# A helical minibinder against a cupin domain

## The starting interface

The starting design was a 67-residue minibinder that laid its first helix and the following loop across its target, a cupin type-2 domain-containing protein from Pseudomonadota.

Target sequence: MALHHAVSGEKIALQRGDDDIAHFTSVALVKTEHMELIRLVLPVERPIPEHRVDGEVTIVCLEGEIAIDAHDKTTTLQPNEMVYLAGSVPHTVRALKDAVALMTILMGPERSGGPSDDPSGAPPK

Starting binder sequence: SSEEDKKEALWLLGYARLAKNIVPTPEEVDELEAKLNKYASFLTPEQREEAKELIEEMKAKVAARAQ

Co-folded model of the target and the binder:
């Protein structure tokens, strides 16, 4: 069964304990021009190495226990705890116990590779 | 075992979905592509197509950053 991105107003169940794709693979739940929501599956043996995202990030622990290394610190998340990371902050994400998280990425305007952002004509929010 | 290989394939695909939003090195993209190709037989044709598209997107971002 192909995973469906939610439409506006559609309820999303974050706890999907019985689907084999939901057990073993991270999936995008919502993808728009400006944001992406990912249900992140994070086994203890598969840390996400140091990386950065070109956009602001939140990570909410749903199951298990997550360690986030950023700003020369390690922050641990239990279920129902979250962290915010500013854009381009280098971080690692690893499970201390097999984990599931909701990751939100707020994407900025498409990077053109130069300082040529055009502020005129910005679309309404 | 084939069950463990299927889990690896699904993990790698899920990681690729995340990684397109990450700033990976060229080496990291090449390594991920190689791993996805190694386990491709455990993915559906639709999942293989998705994986190829994700890798191409990451390669384009890496090339743009090399400026």
């Amino acid at each position: 069964m192909a995973l469906h991105h939610a439409v506006s107003g559609e309820k999303i169940a974050l706890q999907r304990g019985d689907d084999d794709i939901a057990h073993f693979t991270s999936v995008a739940l919502v993808k728009t021009e400006h944001m992406e929501l990912i249900r992140l599956v994070l086994p203890v043996e598969r840390p996400i190495p140091e990386h950065r995202v070109d956009g602001e990030v939140t990570i909410v622990c749903l199951e298990g226990e997550i360690a986030i290394d950023a700003h020369d610190k390690t922050t641990t998340l239990q279920p129902n705890e979250m962290v915010y990371l500013a854009g381009s902050v280098p971080h690692t994400v690893r499970a201390l116990k097999d984990a599931v998280a909701l990751m939100t990425i707020l994407m900025g305007p498409e990077r053109s590779g130069g300082p040529s952002d055009d502020p005129s004509g910005a679309p309404p929010k | 075992s084939s069950e463990e290989d299927k889990k690896e394939a699904l993990w790698l695909l899920g990681y690729a979905r995340l990684a397109k939003n990450i700033v990976p090195t060229p080496e990291e993209v090449d390594e991920l592509e190689a791993k996805l190709n190694k386990y491709a037989s455990f993915l559906t044709p639709e999942q293989r197509e998705e994986a190829k598209e994700l890798i191409e997107e990451m390669k384009a971002k890496v090339a743009a950053r090399a400026q």

Early in helix 1, binder K7 rested against target F24, E8 formed a salt bridge with target R46, and W11 lay against target P43 and R46. Binder L10, G14 and R17 hydrogen-bonded to target T25. Farther along, binder L18 met target I48 and M103, while K20 and N21 engaged target E36. In the loop, binder I22 touched target H51, and V23 paired backbone to backbone with target R52.

All structures and changes in binding described here were computed, not measured. Each design added substitutions to the best binder so far, and these were kept only if the prediction improved.

## Helix 1 and the adjoining loop

The first design, L18I, altered the leucine that touched target I48 and M103. According to the structural model, predicted binding was essentially unaffected, and leucine stayed. Isoleucine met target S26 and L40 instead, apparently trading one set of contacts for another of similar value.

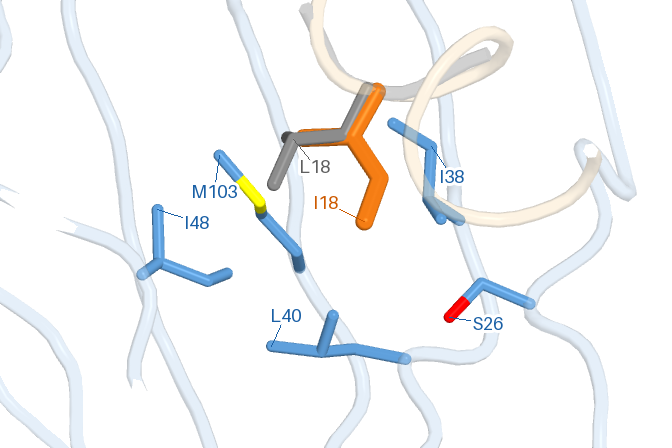
L18I beside target S26, L40, I48 and M103, with the old side chain gray, the new one orange and target residues blue. These views use one predicted model apiece and draw its polar contacts as dashes; only those that persist from model to model count as bonds in the text.

N21T replaced an asparagine that hydrogen-bonded to target E36 and leaned on target I105. In simulations of the complex, this variant was predicted to bind less favorably than the start and was discarded. It could not be placed reliably on the target, so its contacts were unknown. The shorter, branched threonine may have lacked the reach to engage the same partners.

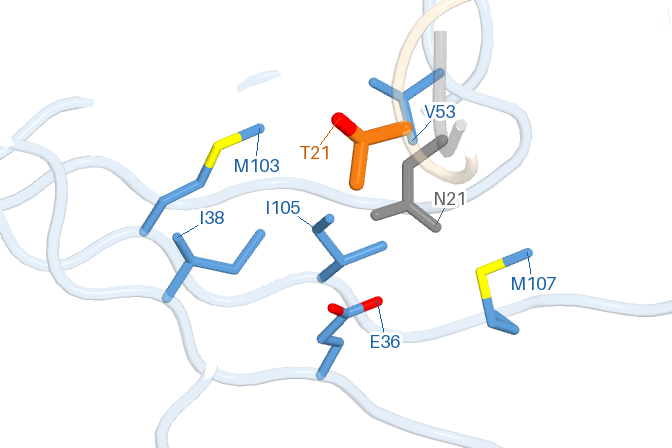
N21T with target E36, I38, I105 and M107.

K20N removed a lysine that formed a salt bridge with target E36 but also lay near the positive charge of target K31. The predicted interaction was preserved without a clear gain, so lysine remained. Asparagine only grazed target K31, and losing an attraction and a repulsion together may have balanced out.

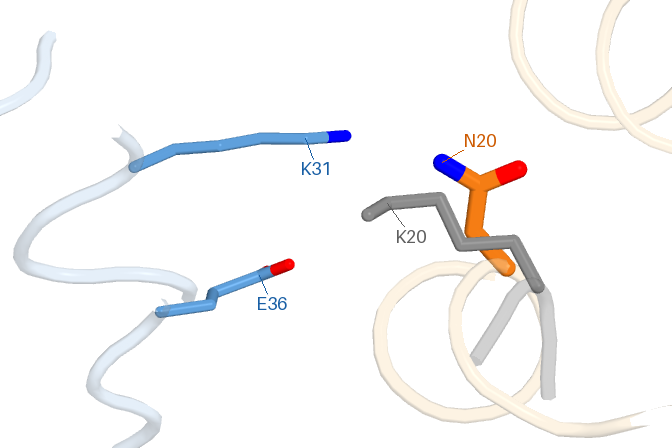
K20N with target K31 and E36.

The next design combined W11F, L13S and G14H. The tryptophan had covered target P43 and R46, the leucine had brushed target T25, and the glycine backbone had hydrogen-bonded to that same threonine. The model predicted a large decrease in binding, and all three were dropped. No dependable arrangement of the complex emerged. Histidine may have crowded a close approach that glycine allowed, but its effect could not be separated from the others.

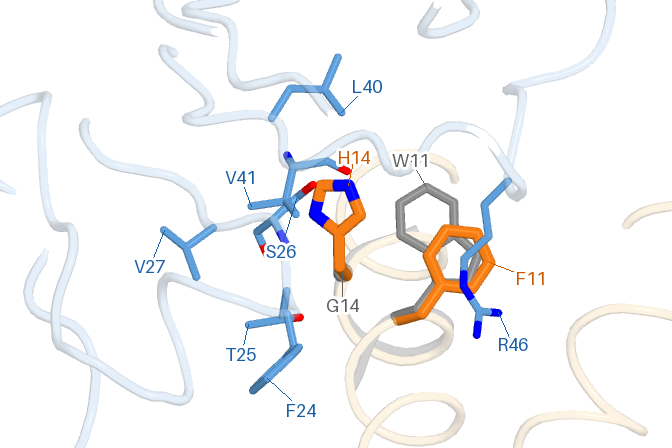
W11F and G14H, overlaid on the earlier design's pose, with target F24, T25, S26 and R46.

I22M changed the loop residue resting against target H51. In simulations, the variant was predicted to bind more favorably than the start and became the best design so far. Methionine kept the histidine contact, while binder L18 moved from target I48 and M103 to target I38 and L40. A flexible, unbranched side chain may have let this end of the helix settle more comfortably.

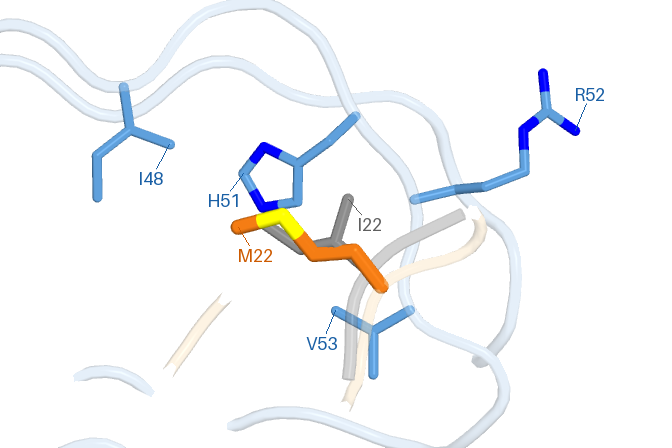
I22M with target I48, H51, R52 and V53.

L13A and N21G were then combined with the reversal M22I. The leucine had skimmed target T25, the asparagine had engaged target E36 and I105, and the methionine had touched target H51. The predicted interaction was greatly weakened, so the I22M design stood. The binder's placement was uncertain. Besides undoing the preceding gain, this design removed the side chain at position 21, where glycine might also have loosened the helix.

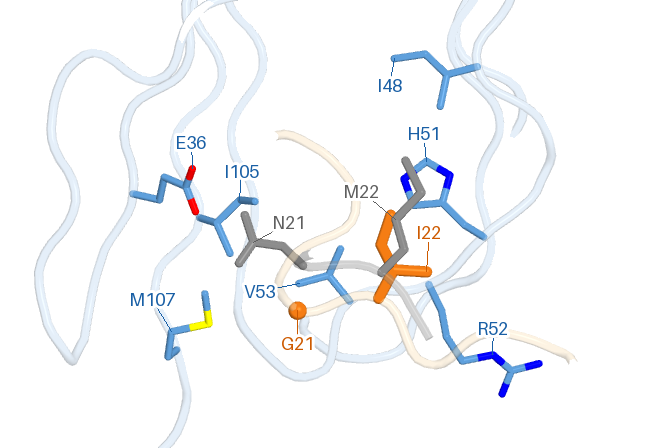
N21G and M22I with target E36, H51, R52 and I105.

Another design joined E8Y, K20L and M22A, replacing the salt-bridge partners of target R46 and E36 and the methionine beside target H51. According to the model, predicted binding decreased sharply, and the set was rejected. Tyrosine lay against target R46, leucine scarcely reached target K31, and alanine still touched target H51. Both salt bridges were gone, as were the hydrogen bonds from binder G14 and R17 to target T25. These combined polar losses probably contributed.

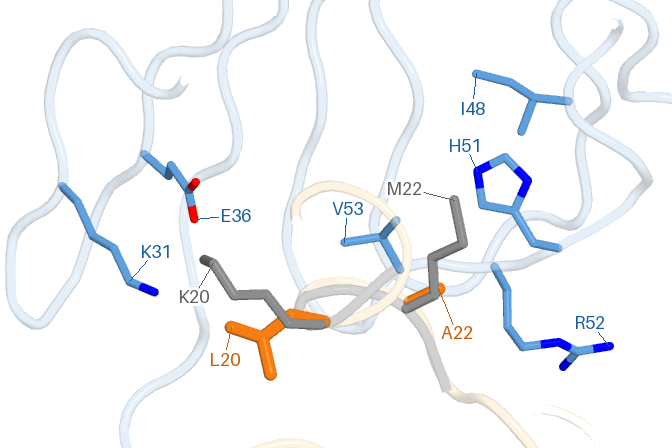
M22A and K20L with target K31, E36, H51 and R52.

## Helix 3 and the binding face of helix 1

K52R exchanged one positive residue for another at a helix 3 position with no lasting target contact. The simulated variant was expected to bind about as favorably as the best design so far and was not adopted. Arginine also stayed clear of the target, consistent with the neutral result.

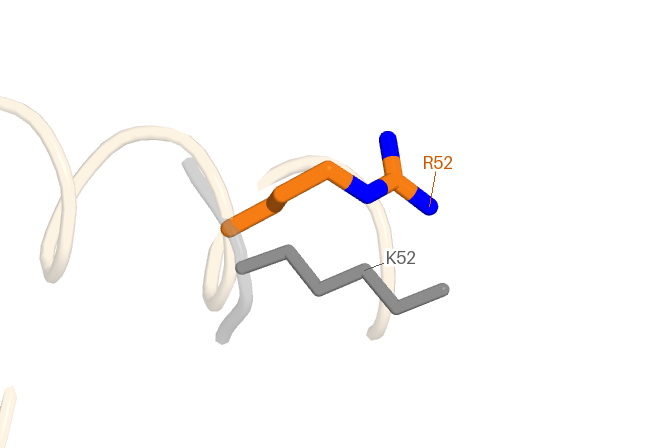
K52R, with no target residue near enough to show.

E8Q replaced the glutamate paired with target R46 by an uncharged residue of similar size. The computed interaction was weakened, and glutamate was retained. Glutamine still hydrogen-bonded to the arginine, and binder L18 gained contact with target S26. The comparison suggested that the negative charge mattered beyond the ability to accept a hydrogen bond.

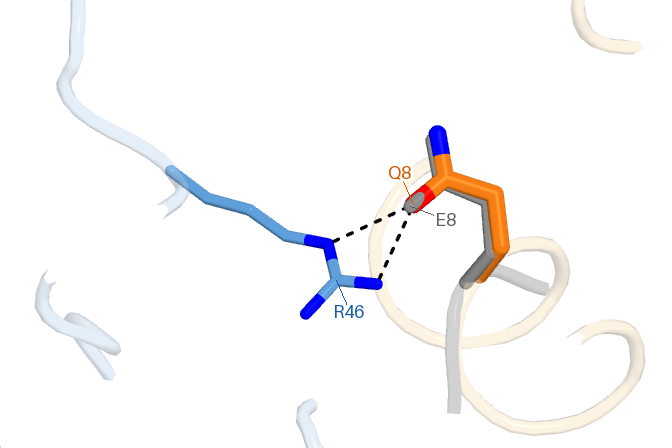
E8Q with target R46.

L18Y, Q47M and K52R came together. The leucine had rested on target I38 and L40, the glutamine had just reached target I21, and the lysine had no regular partner. The model predicted increased binding, and all three were carried forward.

Tyrosine kept the leucine's contacts, extended to target I48, H51, V53, M103 and I105, and hydrogen-bonded to target H51 and H91. Binder M47 settled against target I21, R52 remained unengaged, and N21 gained a backbone hydrogen bond with target D54. A ring tipped with a hydroxyl seemed well suited to a hydrophobic pocket containing histidines. K52R alone had been neutral, but the contributions of tyrosine and methionine were not separated.

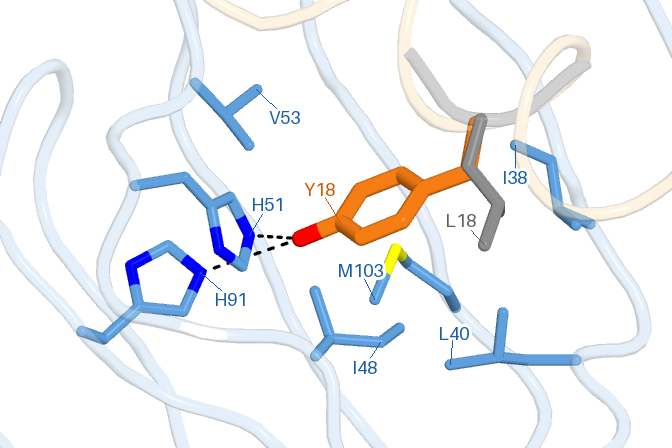
L18Y with target I38, L40, I48, H51, V53, H91 and M103.

## The loop and the periphery

P24L replaced a loop proline that made no persistent contact with the target. In simulations, the variant was predicted to bind more favorably than the best design so far and took its place. Leucine had no stable target partner either, so contacts did not explain the gain. Releasing proline's backbone restriction may have helped the neighboring loop residues.

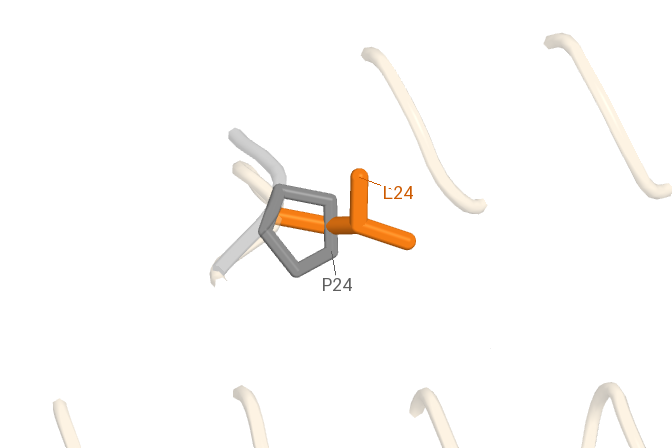
P24L, with no target residue close enough to draw.

E50W put a large aromatic residue on helix 3, where glutamate had lightly touched target L3. The predicted interaction was weakened, and the substitution was dropped. Tryptophan lay against target A2 and L3, and binder E3 no longer sat near the like charge of target D20. Neither change accounted for the decline, a reminder that added contact need not improve a design.

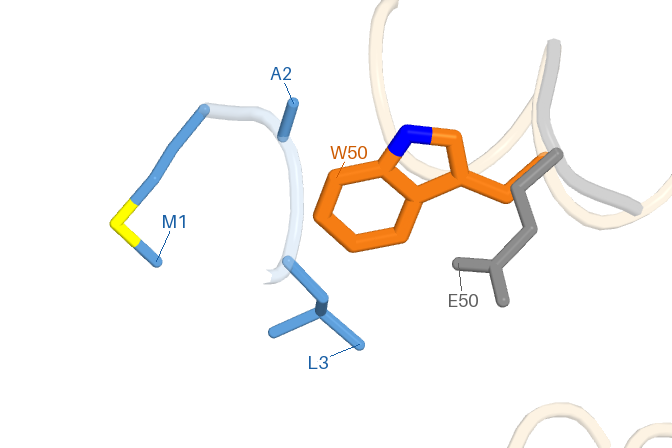
E50W with target M1, A2 and L3.

A51S added a hydroxyl at a helix 3 position that did not regularly meet the target. According to the model, predicted binding was about the same, and the P24L design remained the reference. Serine likewise found no partner, which probably explained the indifference.

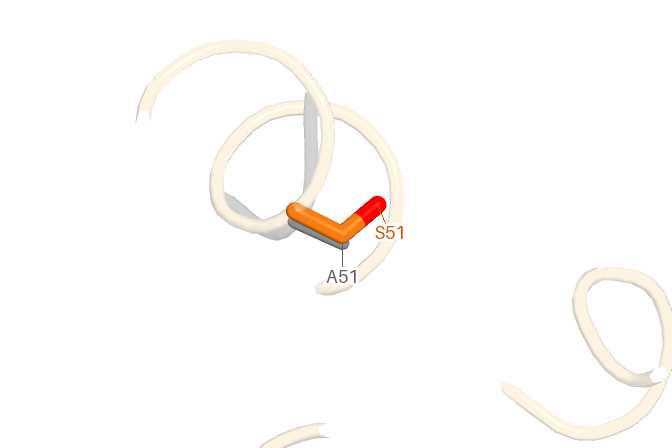
A51S, with no target residue within drawing range.

K35E reversed a charge on helix 2, where lysine had no sustained target contact. The simulated variant was predicted to bind about as favorably as the best design so far and was set aside. Glutamate also stayed out of the interface. Elsewhere, binder Y15 lost contact with target I48, M47 left target I21, and E3 moved away from target D20, suggesting that these changes were minor or offset one another.

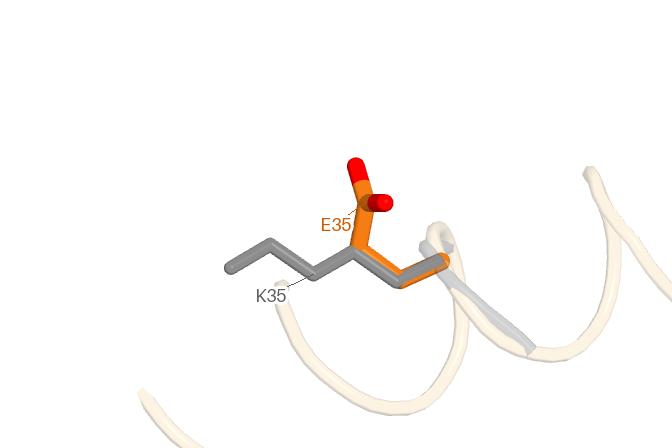
K35E, with no target residue near enough to appear.

K6L replaced a lysine near the start of helix 1 that formed a salt bridge with target D20. The computed interaction was preserved, and the best design so far was unchanged. Leucine only brushed the aspartate, and binder Y15 again left target I48. Binder E3 also ceased to approach target D20, so reduced repulsion may have compensated for the lost bridge.

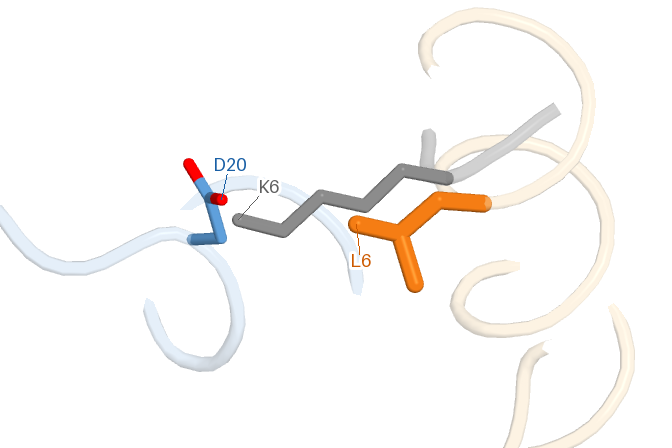
K6L with target D20.

## The pocket and its rim

Y18W was combined with E46T and R65E. The tyrosine had occupied the pocket and hydrogen-bonded to target H51 and H91, whereas binder E46 had no regular partner and R65 merely skimmed target D54. The model predicted decreased binding, and none was kept.

Tryptophan touched target L40, L42, I48, V93 and M103 but lacked the histidine hydrogen bonds, and neither new helix 3 residue engaged the target. Binder W11 gained contact with target I48, while N21 lost its backbone bond to target D54. A bulkier ring without the hydroxyl plausibly fitted less well, although it was not tested alone.

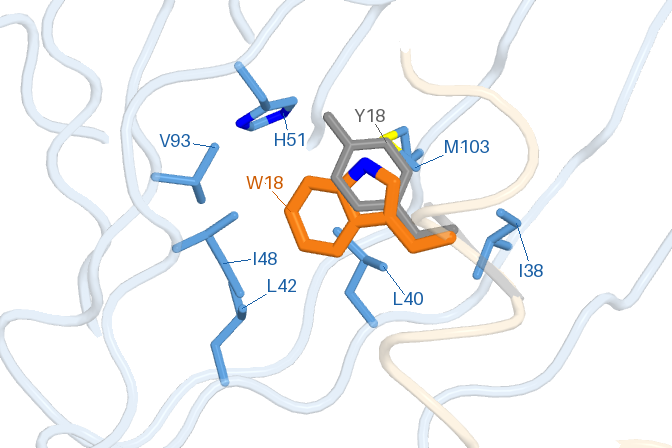
Y18W with target L40, L42, I48, H51, V93 and M103.

The next design combined K6L, N21F, K35E and A51S. Binder K6 had paired with target D20, N21 had engaged target E36, D54 and I105, and the other two had no lasting contacts. From the simulations, this variant was expected to bind more favorably than the best design so far, and all four were adopted.

Phenylalanine gave up the hydrogen bond to target E36 but spread across target E36, I38, I105 and M107, retaining the backbone bond to target D54. The other new residues made no persistent contacts. Binder Y15 left target I48, V23 left target D54, and E3 no longer neighbored target D20. Because the other three substitutions had each been neutral alone, broader hydrophobic packing by F21 was the likeliest explanation, though a joint effect remained possible.

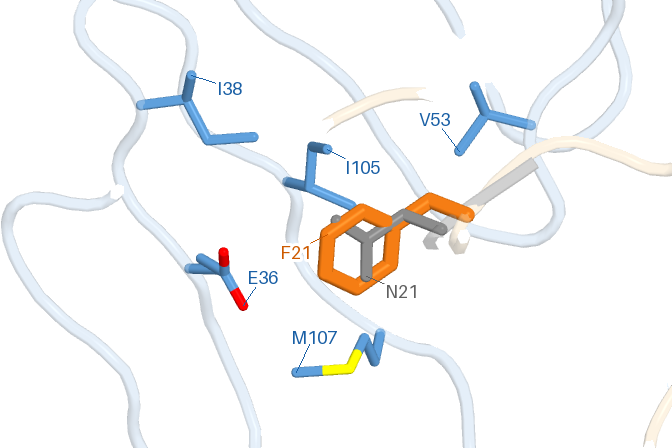
N21F with target E36, I38, V53, I105 and M107.

W11N, R17N and F21H altered three positions along helix 1. The tryptophan had covered target P43 and R46, the arginine had hydrogen-bonded to target T25 and S26 and touched target V27, and the phenylalanine had occupied the patch around target I105. The predicted interaction was greatly weakened, and the design was rejected.

The binder shifted. Its N11 hydrogen-bonded to target S26 and touched target V41, while N17 met target A28. Binder H21 kept most of phenylalanine's contacts and hydrogen-bonded to target E36, but lost target I38. Although binder Y15 regained target I48, the backbone bonds from L10 and G14 to target T25 disappeared. Disruption around that threonine was a plausible cause, but no single substitution could be blamed.

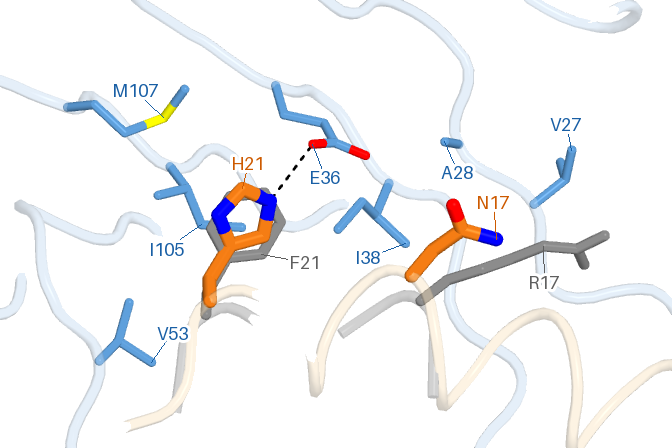
F21H and R17N with target V27, A28, E36, I38, I105 and M107.

## The complete interface

The best design overall carried K6L, L18Y, N21F, I22M, P24L, K35E, Q47M, A51S and K52R. It was predicted to bind far more favorably than the start, and its interface was modelled with confidence.

Final binder sequence: SSEEDLKEALWLLGYARYAKFMVLTPEEVDELEAELNKYASFLTPEMREESRELIEEMKAKVAARAQ

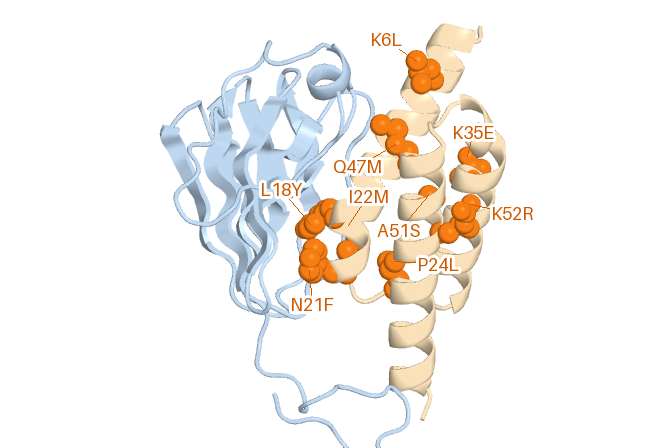
The final complex, with the target pale blue, the binder pale orange and side chains that differ from the start shown as orange spheres.

The predictions favored a helix with polar anchors along its length and aromatic residues near its end. Binder position 8 preferred a negative charge opposite target R46. The best design also retained W11 beside that arginine, and L10, G14 and R17 along target T25. Tyrosine at position 18 appeared to suit the hydrophobic pocket with target H51 and H91, and phenylalanine at 21 the patch formed by target I38, I105 and M107, although both arrived with other substitutions. In the loop, the predictions favored methionine at 22 and leucine over proline at 24, flanking the backbone bond from binder V23 to target R52.

The predictions argued against neutralizing position 8, or placing threonine at 21 or tryptophan at 50. Less directly, they disfavored tryptophan at 18 and glycine at 21. The largest predicted losses came from combinations that broke the hydrogen bonds to target T25 or left the binder without a well-defined position on the target.